The target is a heavy metal-binding domain-containing protein from Neolewinella.

Target sequence: MLTTTVDQLTTHHITQYLGVVSGSSIIGGEERGLLAAALGAAADGIPAPYERLEREARLRAMDHMRQQAELVGGQAIVGLQIKHELLDASRQITLVLALGTAVKLQGW

Starting minibinder sequence: MDDDDDDEDKRVLKGIKAKLQKKFKAINREMEPFYNQMFKNAVTEEERKEIRKNEKLVLDEDRKQYKENLKEVEKLIKKQ

Here is the predicted structure of the unmutated complex.
């Protein structure tokens, strides 16, 4: 599903706004702890980068948002925002939240 | 006083649950004006029924995501 951070698509005409859709996922402290520990060890010498863990969580959140868009008959998502919220500092548990507006396009 | 990790785990989970509930409610509040405007602009009863159906589908999916996130948090806290 076409997804963009801007409020409009330059390649398509929006015919209907269907509503706000969202998706979320969790990054756990254990995953971050494994990254920190691996920086001091490992025969391959390279821990999983934090960027990969964050990217995977972001993609899961976006996939959940797209599933909501499909439920309401959406063909694209505009106004994408990705937010991170620390849920607990002691366990380093973070919420990744994707938000957008589901729309229909001309010719669909 | 505490046996100890269990009590702290419960406090952490309660705090996270409150934050997730707050986010769920905020998302729902952002959706309400869109659905209200669509009801206002709807011409047929069939359109109104479809708008209510879609609103319910999104709300139910939001609740499902909230519950799945809580389960993931519980796993991370108890198993590290």

All structures and binding effects here are computed predictions, not experimental findings.

The first candidate changed two residues in the binder's second helix, asparagine 54 to methionine and asparagine 69 to phenylalanine. Asn54 had rested against target Val72, while Asn69 hydrogen-bonded to Ser24 and touched Ile26. This variant was predicted to perform far worse than the starting design, which remained the current lead. It could not be placed reliably on the target. Perhaps a bulky ring without hydrogen-bonding groups fitted poorly beside Ser24, though Met54 could also have been responsible.

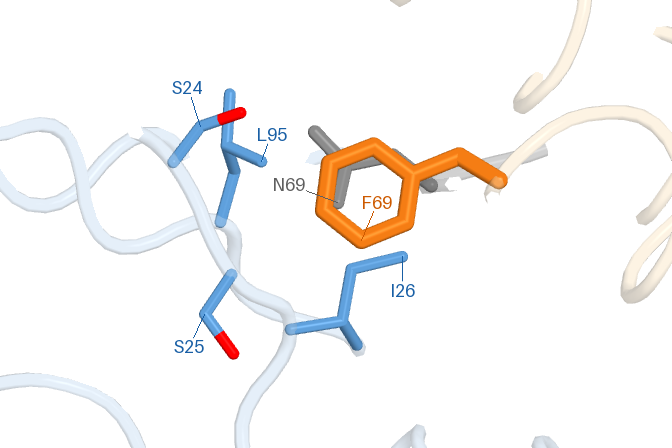
Asparagine 69 to phenylalanine near target Ser24 and Ile26, with the old side chain gray, the new one orange and target residues blue. The close-ups each come from a single predicted structure, whose polar contacts are dashed; the text counts only contacts that most of the models share.

In the first helix, lysine 23 to arginine came with phenylalanine 34 to asparagine. Lys23 had formed a salt bridge with target Glu85, and Phe34 had covered Gly19 and Val20. Predicted affinity rose, and this became the current lead. Arg23 kept the bridge and reached target Leu95 and Leu97, despite approaching the positive Lys83, while Asn34 only grazed Val20. Arginine's longer reach may have helped, but the two effects could not be separated.

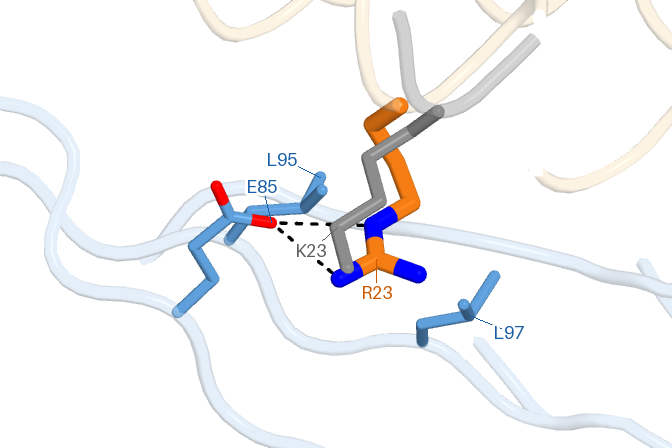
Lysine 23 to arginine, with target Glu85, Leu95 and Leu97.

The next candidate carried glutamine 65 to tyrosine and isoleucine 77 to valine. In the second helix, Gln65 had hydrogen-bonded to the target backbone at Ser22 and Ser24, and Ile77 had leaned on Ile93. The calculations suggested weaker binding. Tyr65 lay against target His64 and bonded to Gln67 instead, while Val77 made little contact. Losing the bonds to the strand's backbone was probably the larger cost.

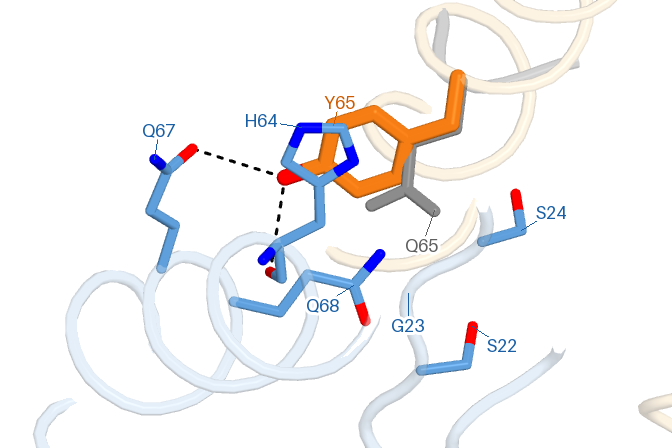
Glutamine 65 to tyrosine, with target Ser22, Ser24, His64 and Gln67.

Glutamate 8 to lysine was combined with methionine 38 to glutamate, both in the first helix. Glu8 had only brushed target Arg91, whereas Met38 sat against Leu18. The variant was predicted to perform worse than the current lead. Lys8 made no lasting contact, and Glu38 just skimmed target Tyr17. A carboxylate was likely a poor replacement for a greasy side chain here, although the charge reversal at position 8 may have contributed.

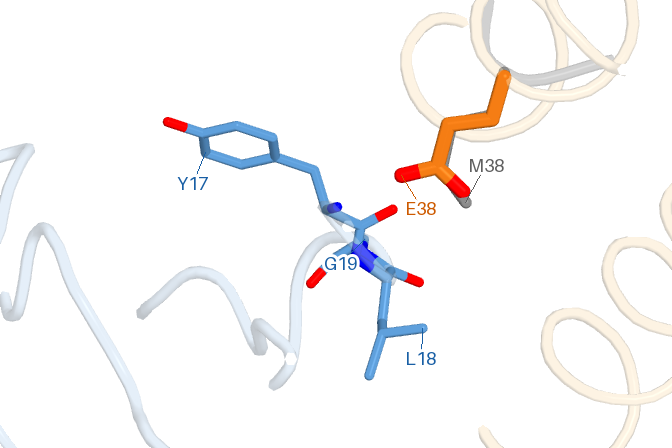
Methionine 38 to glutamate, with target Tyr17 and Leu18.

Then came methionine 31 to lysine and asparagine 41 to alanine, also in the first helix. Met31 had lain over target Val20 and Val21, and Asn41 had no regular partner on the target. Modelled affinity increased, making this the current lead. Lys31 still covered the valines and added hydrogen bonds to target Ser22 and Gln68, a plausible benefit of a hydrocarbon stem with a polar tip. Ala41 stayed off the target, but might have helped by stabilizing the helix.

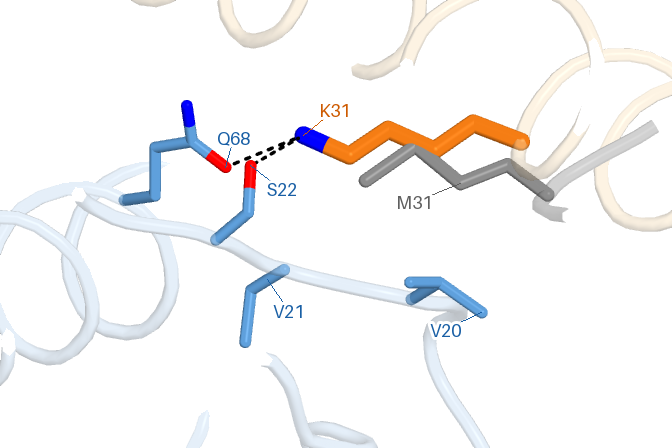
Methionine 31 to lysine, with target Val20, Val21, Ser22 and Gln68.

Glutamate 61 to alanine and lysine 75 to tyrosine altered the second helix. Glu61 had touched target Gln68 and Leu71, while Lys75 was unengaged. Binding was expected to be essentially unchanged, so neither substitution was kept. Ala61 still met Gln68 and Tyr75 found no partner, suggesting that the Leu71 contact mattered little.

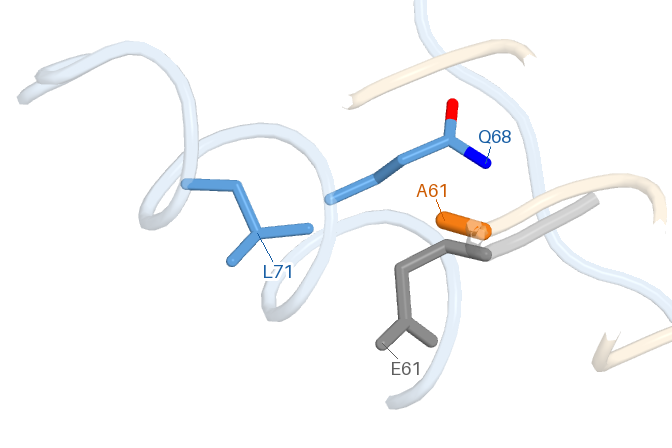
Glutamate 61 to alanine, with target Gln68 and Leu71.

Another candidate paired aspartate 9 to asparagine with arginine 29 to glutamine. Early in the first helix, Asp9 had made a salt bridge with target Arg91, while Arg29 lay outside the interface. Predicted performance was on par with the current lead. Asn9 hydrogen-bonded to Arg91 and Gln29 remained uninvolved, so the charge pairing seemed dispensable.

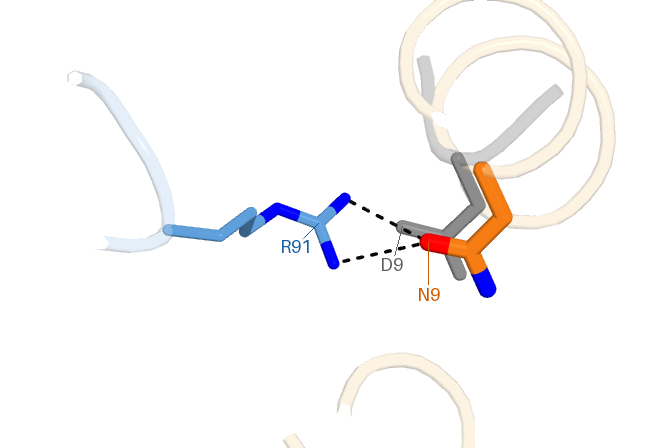
Aspartate 9 to asparagine, with target Arg91.

Glutamate 72 to alanine was tried with isoleucine 77 to valine. Binder Glu72 had touched target Ile26 and Gly29 and bonded to the backbone of Glu30, and Ile77 had met Ile93. Computed affinity neither rose nor fell appreciably. Ala72 retained only Ile26, and Val77 made a backbone hydrogen bond with target Arg91. Valine's being tolerated here pointed to Tyr65 as the likelier cause of the earlier decline.

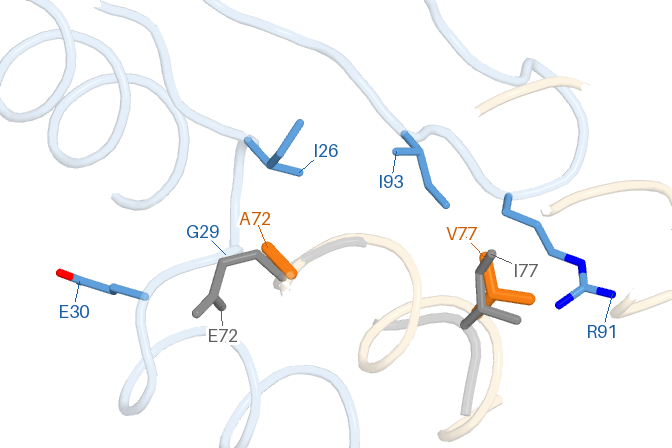
Glutamate 72 to alanine and isoleucine 77 to valine, with target Ile26, Glu30, Arg91 and Ile93.

Lysine 31 to isoleucine accompanied methionine 38 to leucine. Lys31 had spanned target Val20, Val21, Ser22 and Gln68, and Met38 had contacted Leu18. The prediction left binding about where it was. Ile31 kept only Val20, Leu38 shifted to target Tyr17, and binder Tyr35 gained contacts with Gly19 and the Val20 backbone. Either these compensated, or the lysine's hydrogen bonds were worth less than they appeared.

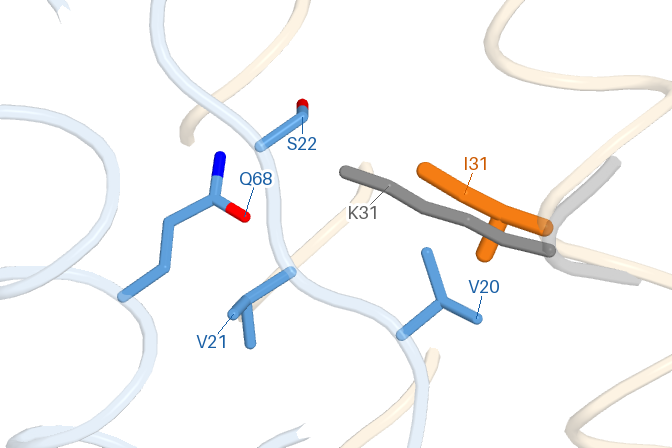
Lysine 31 to isoleucine, with target Val20, Val21, Ser22 and Gln68.

Valine 12 to isoleucine and glutamate 30 to isoleucine both fell in the first helix. Val12 had nestled against target Asp88 and Arg91, and binder Glu30 had grazed Leu99. The variant was modelled as performing much like the current lead. Ile12 kept the same partners, and Ile30 hardly reached Leu97 and Leu99, so the extra hydrophobic surface probably went unused. Binder Lys31 lost its hydrogen bonds as Asn34 gained one to target Gln81.

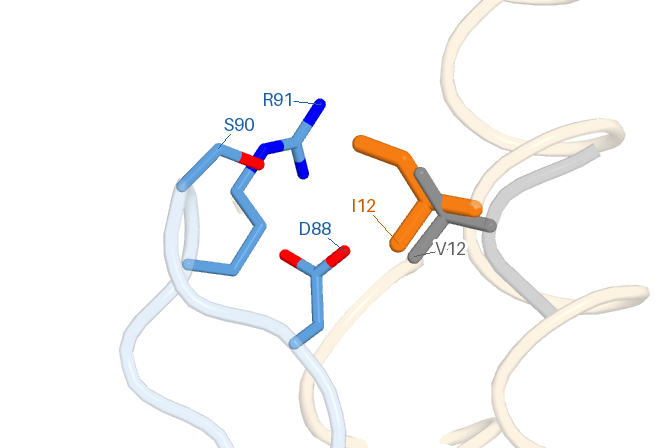
Valine 12 to isoleucine, with target Asp88 and Arg91.

Valine 12 to isoleucine returned alongside glutamate 61 to alanine, replacing residues that touched target Asp88 and Arg91, and Gln68 and Leu71, respectively. Predicted affinity held level. Ile12 again matched valine's contacts and Ala61 kept only Gln68, reinforcing the impression that both positions had some latitude.

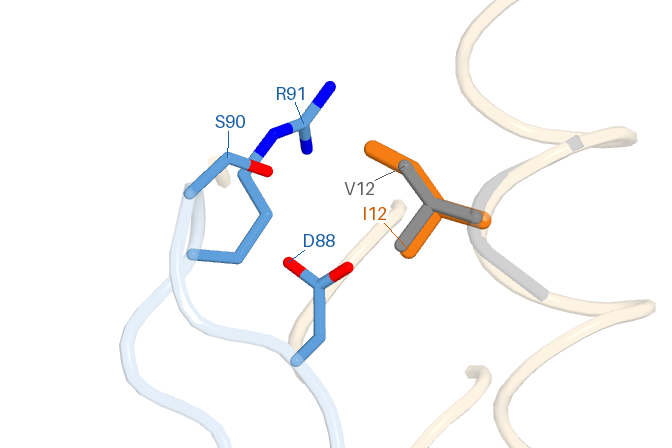
Valine 12 to isoleucine, with target Asp88, Ser90 and Arg91.

Methionine 38 to leucine was next paired with lysine 75 to tyrosine. Met38 had rested on target Leu18, and Lys75 had been free of the target. No real change in binding was expected. Leu38 touched both Tyr17 and Leu18, binder Asn34 and Tyr35 bonded to the target's Val20 backbone, and Tyr75 stayed clear. Unlike glutamate, leucine apparently preserved the nonpolar character that suited this patch.

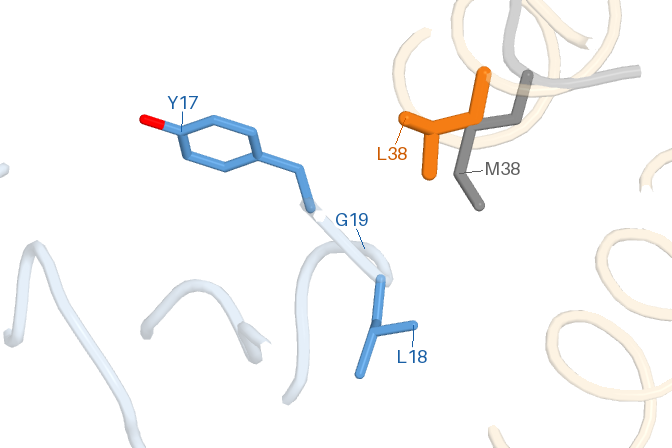
Methionine 38 to leucine, with target Tyr17 and Leu18.

Aspartate 9 to serine came with asparagine 34 to aspartate. Asp9 had been paired with target Arg91, and Asn34 had skimmed Val20. Computed performance matched that of the current lead. Ser9 scarcely reached Arg91, and Asp34 settled against target Gly19. The salt bridge again looked optional, and position 34 seemed to accept either small polar residue.

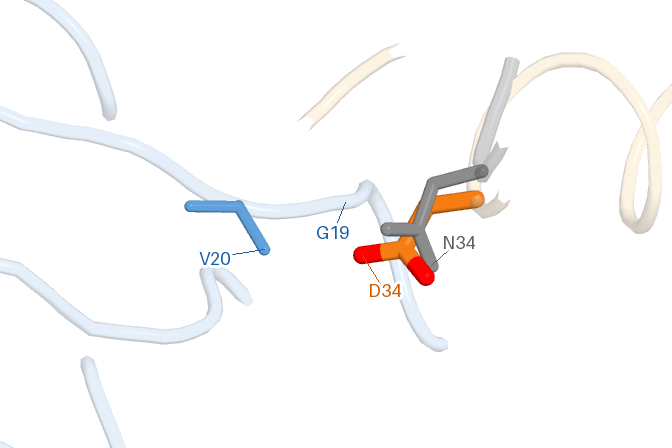
Asparagine 34 to aspartate, with target Gly19 and Val20.

Arginine 23 to isoleucine was combined with lysine 79 to glutamate. Arg23 had bridged to target Glu85 and touched Leu97, while Lys79, late in the second helix, sat near the like-charged Arg32. Modelled affinity stayed about the same. Ile23 lay against Glu85 and Leu95, and Glu79 had no persistent partner. Nonpolar contact may have replaced the bridge, or relief of the repulsion may have offset its loss.

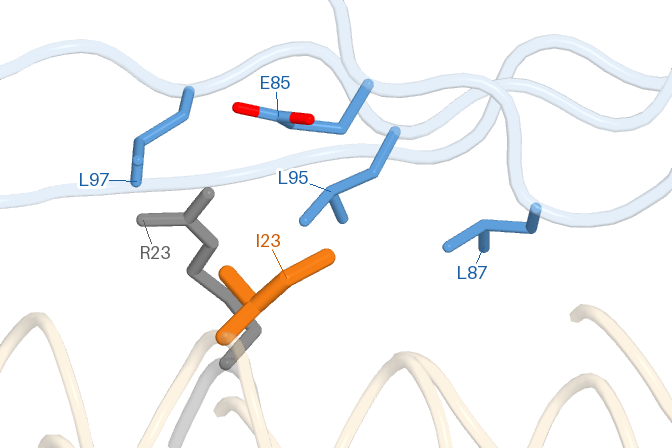
Arginine 23 to isoleucine, with target Glu85, Leu95 and Leu97.

Glutamine 65 to asparagine joined asparagine 69 to aspartate. Gln65 had bonded to the target backbone at Ser22 and Ser24 and touched His64, while Asn69 engaged Ser24 and Ile26. The calculations indicated similar binding. Asn65 hydrogen-bonded to His64 and to Ser24, including its backbone, and Asp69 retained both partners. These compact polar groups presumably suited the strand better than the aromatic rings had.

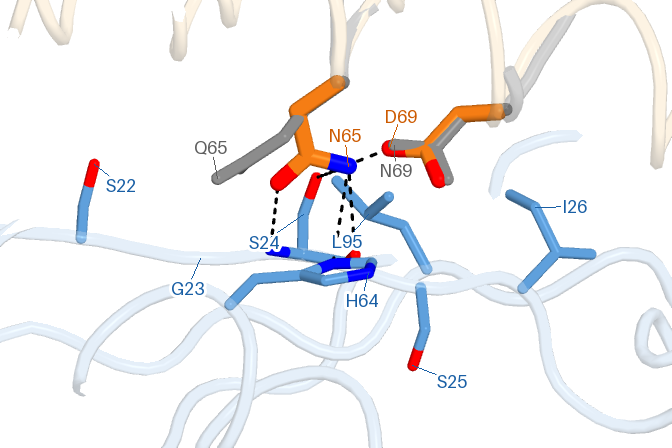
Glutamine 65 to asparagine and asparagine 69 to aspartate, with target Ser22, Ser24, Ile26 and His64.

Lysine 31 to histidine was tried with glutamine 80 to threonine. Lys31 had covered target Val20 and Val21 and bonded to Ser22 and Gln68, and the binder's terminal Gln80 had touched Arg91. The variant was predicted to fall behind the current lead. His31 engaged only Val20, bonding to its backbone, and Thr80 hydrogen-bonded to Arg91. Since isoleucine had given up the same partners without penalty, those losses alone did not explain the decline. The polar ring may have suited the valines poorly, or Thr80 may have been responsible.

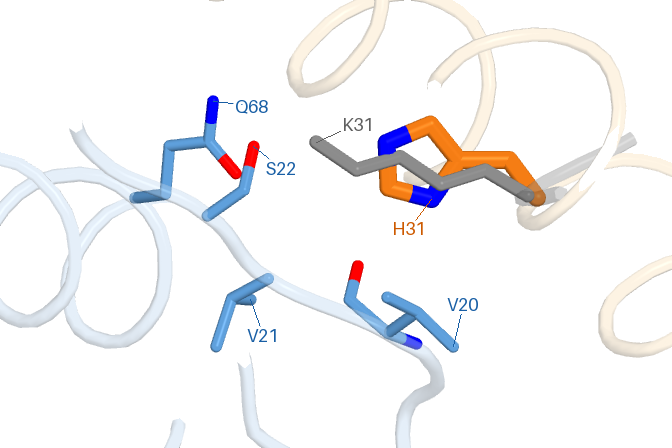
Lysine 31 to histidine, with target Val20, Val21, Ser22 and Gln68.

Glutamate 72 to aspartate came with lysine 79 to histidine. Glu72 had contacted target Ile26, Gly29 and the Glu30 backbone, and Lys79 had been close to Arg32. Predicted affinity was effectively unaltered. Asp72 kept Ile26 and Gly29 without the backbone bond, and His79 stayed off the target. Neither that bond nor the repulsion appeared to count for much.

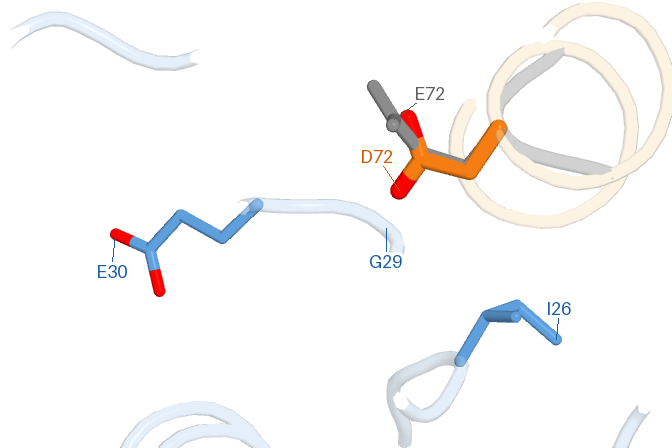
Glutamate 72 to aspartate, with target Ile26, Gly29 and Glu30.

The best design overall carried lysine 23 to arginine, methionine 31 to lysine, phenylalanine 34 to asparagine and asparagine 41 to alanine. It was predicted to bind better than the starting design, with a confidently modelled interface.

Final sequence: MDDDDDDEDKRVLKGIKAKLQKRFKAINREKEPNYNQMFKAAVTEEERKEIRKNEKLVLDEDRKQYKENLKEVEKLIKKQ

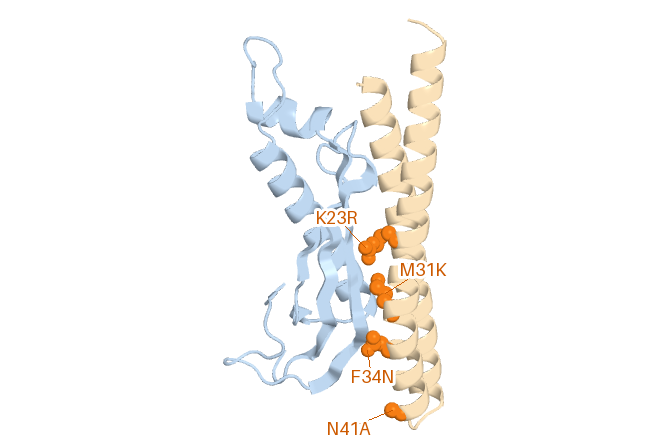
The final complex, with the target pale blue, the binder pale orange and side chains that differ from the start as orange spheres.

The predictions favored two helices laid across the target's strands. Binder Ile16, Leu20, Ile27 and Val73 covered the nonpolar surface of target Leu87, Ile93, Leu95 and Leu97, while Asp62 bonded to Ser22 and Gln68, although none of these binder residues was varied. Positions 65 and 69 favored modestly sized polar side chains that could hydrogen-bond around target Ser24. Position 38 favored methionine or leucine near target Tyr17 and Leu18. Lysine or isoleucine served at 31 over target Val20, and arginine or isoleucine at 23 beside target Glu85, with a small polar residue at 34. Positions 9, 12, 61, 72 and 77 were more forgiving.

Because substitutions always came in pairs, the warnings remain inferences. The predictions argued against aromatic rings at 65 and 69, glutamate at 38 and, less clearly, histidine at 31, and they gave no reason to add bulk at the fringe of the interface.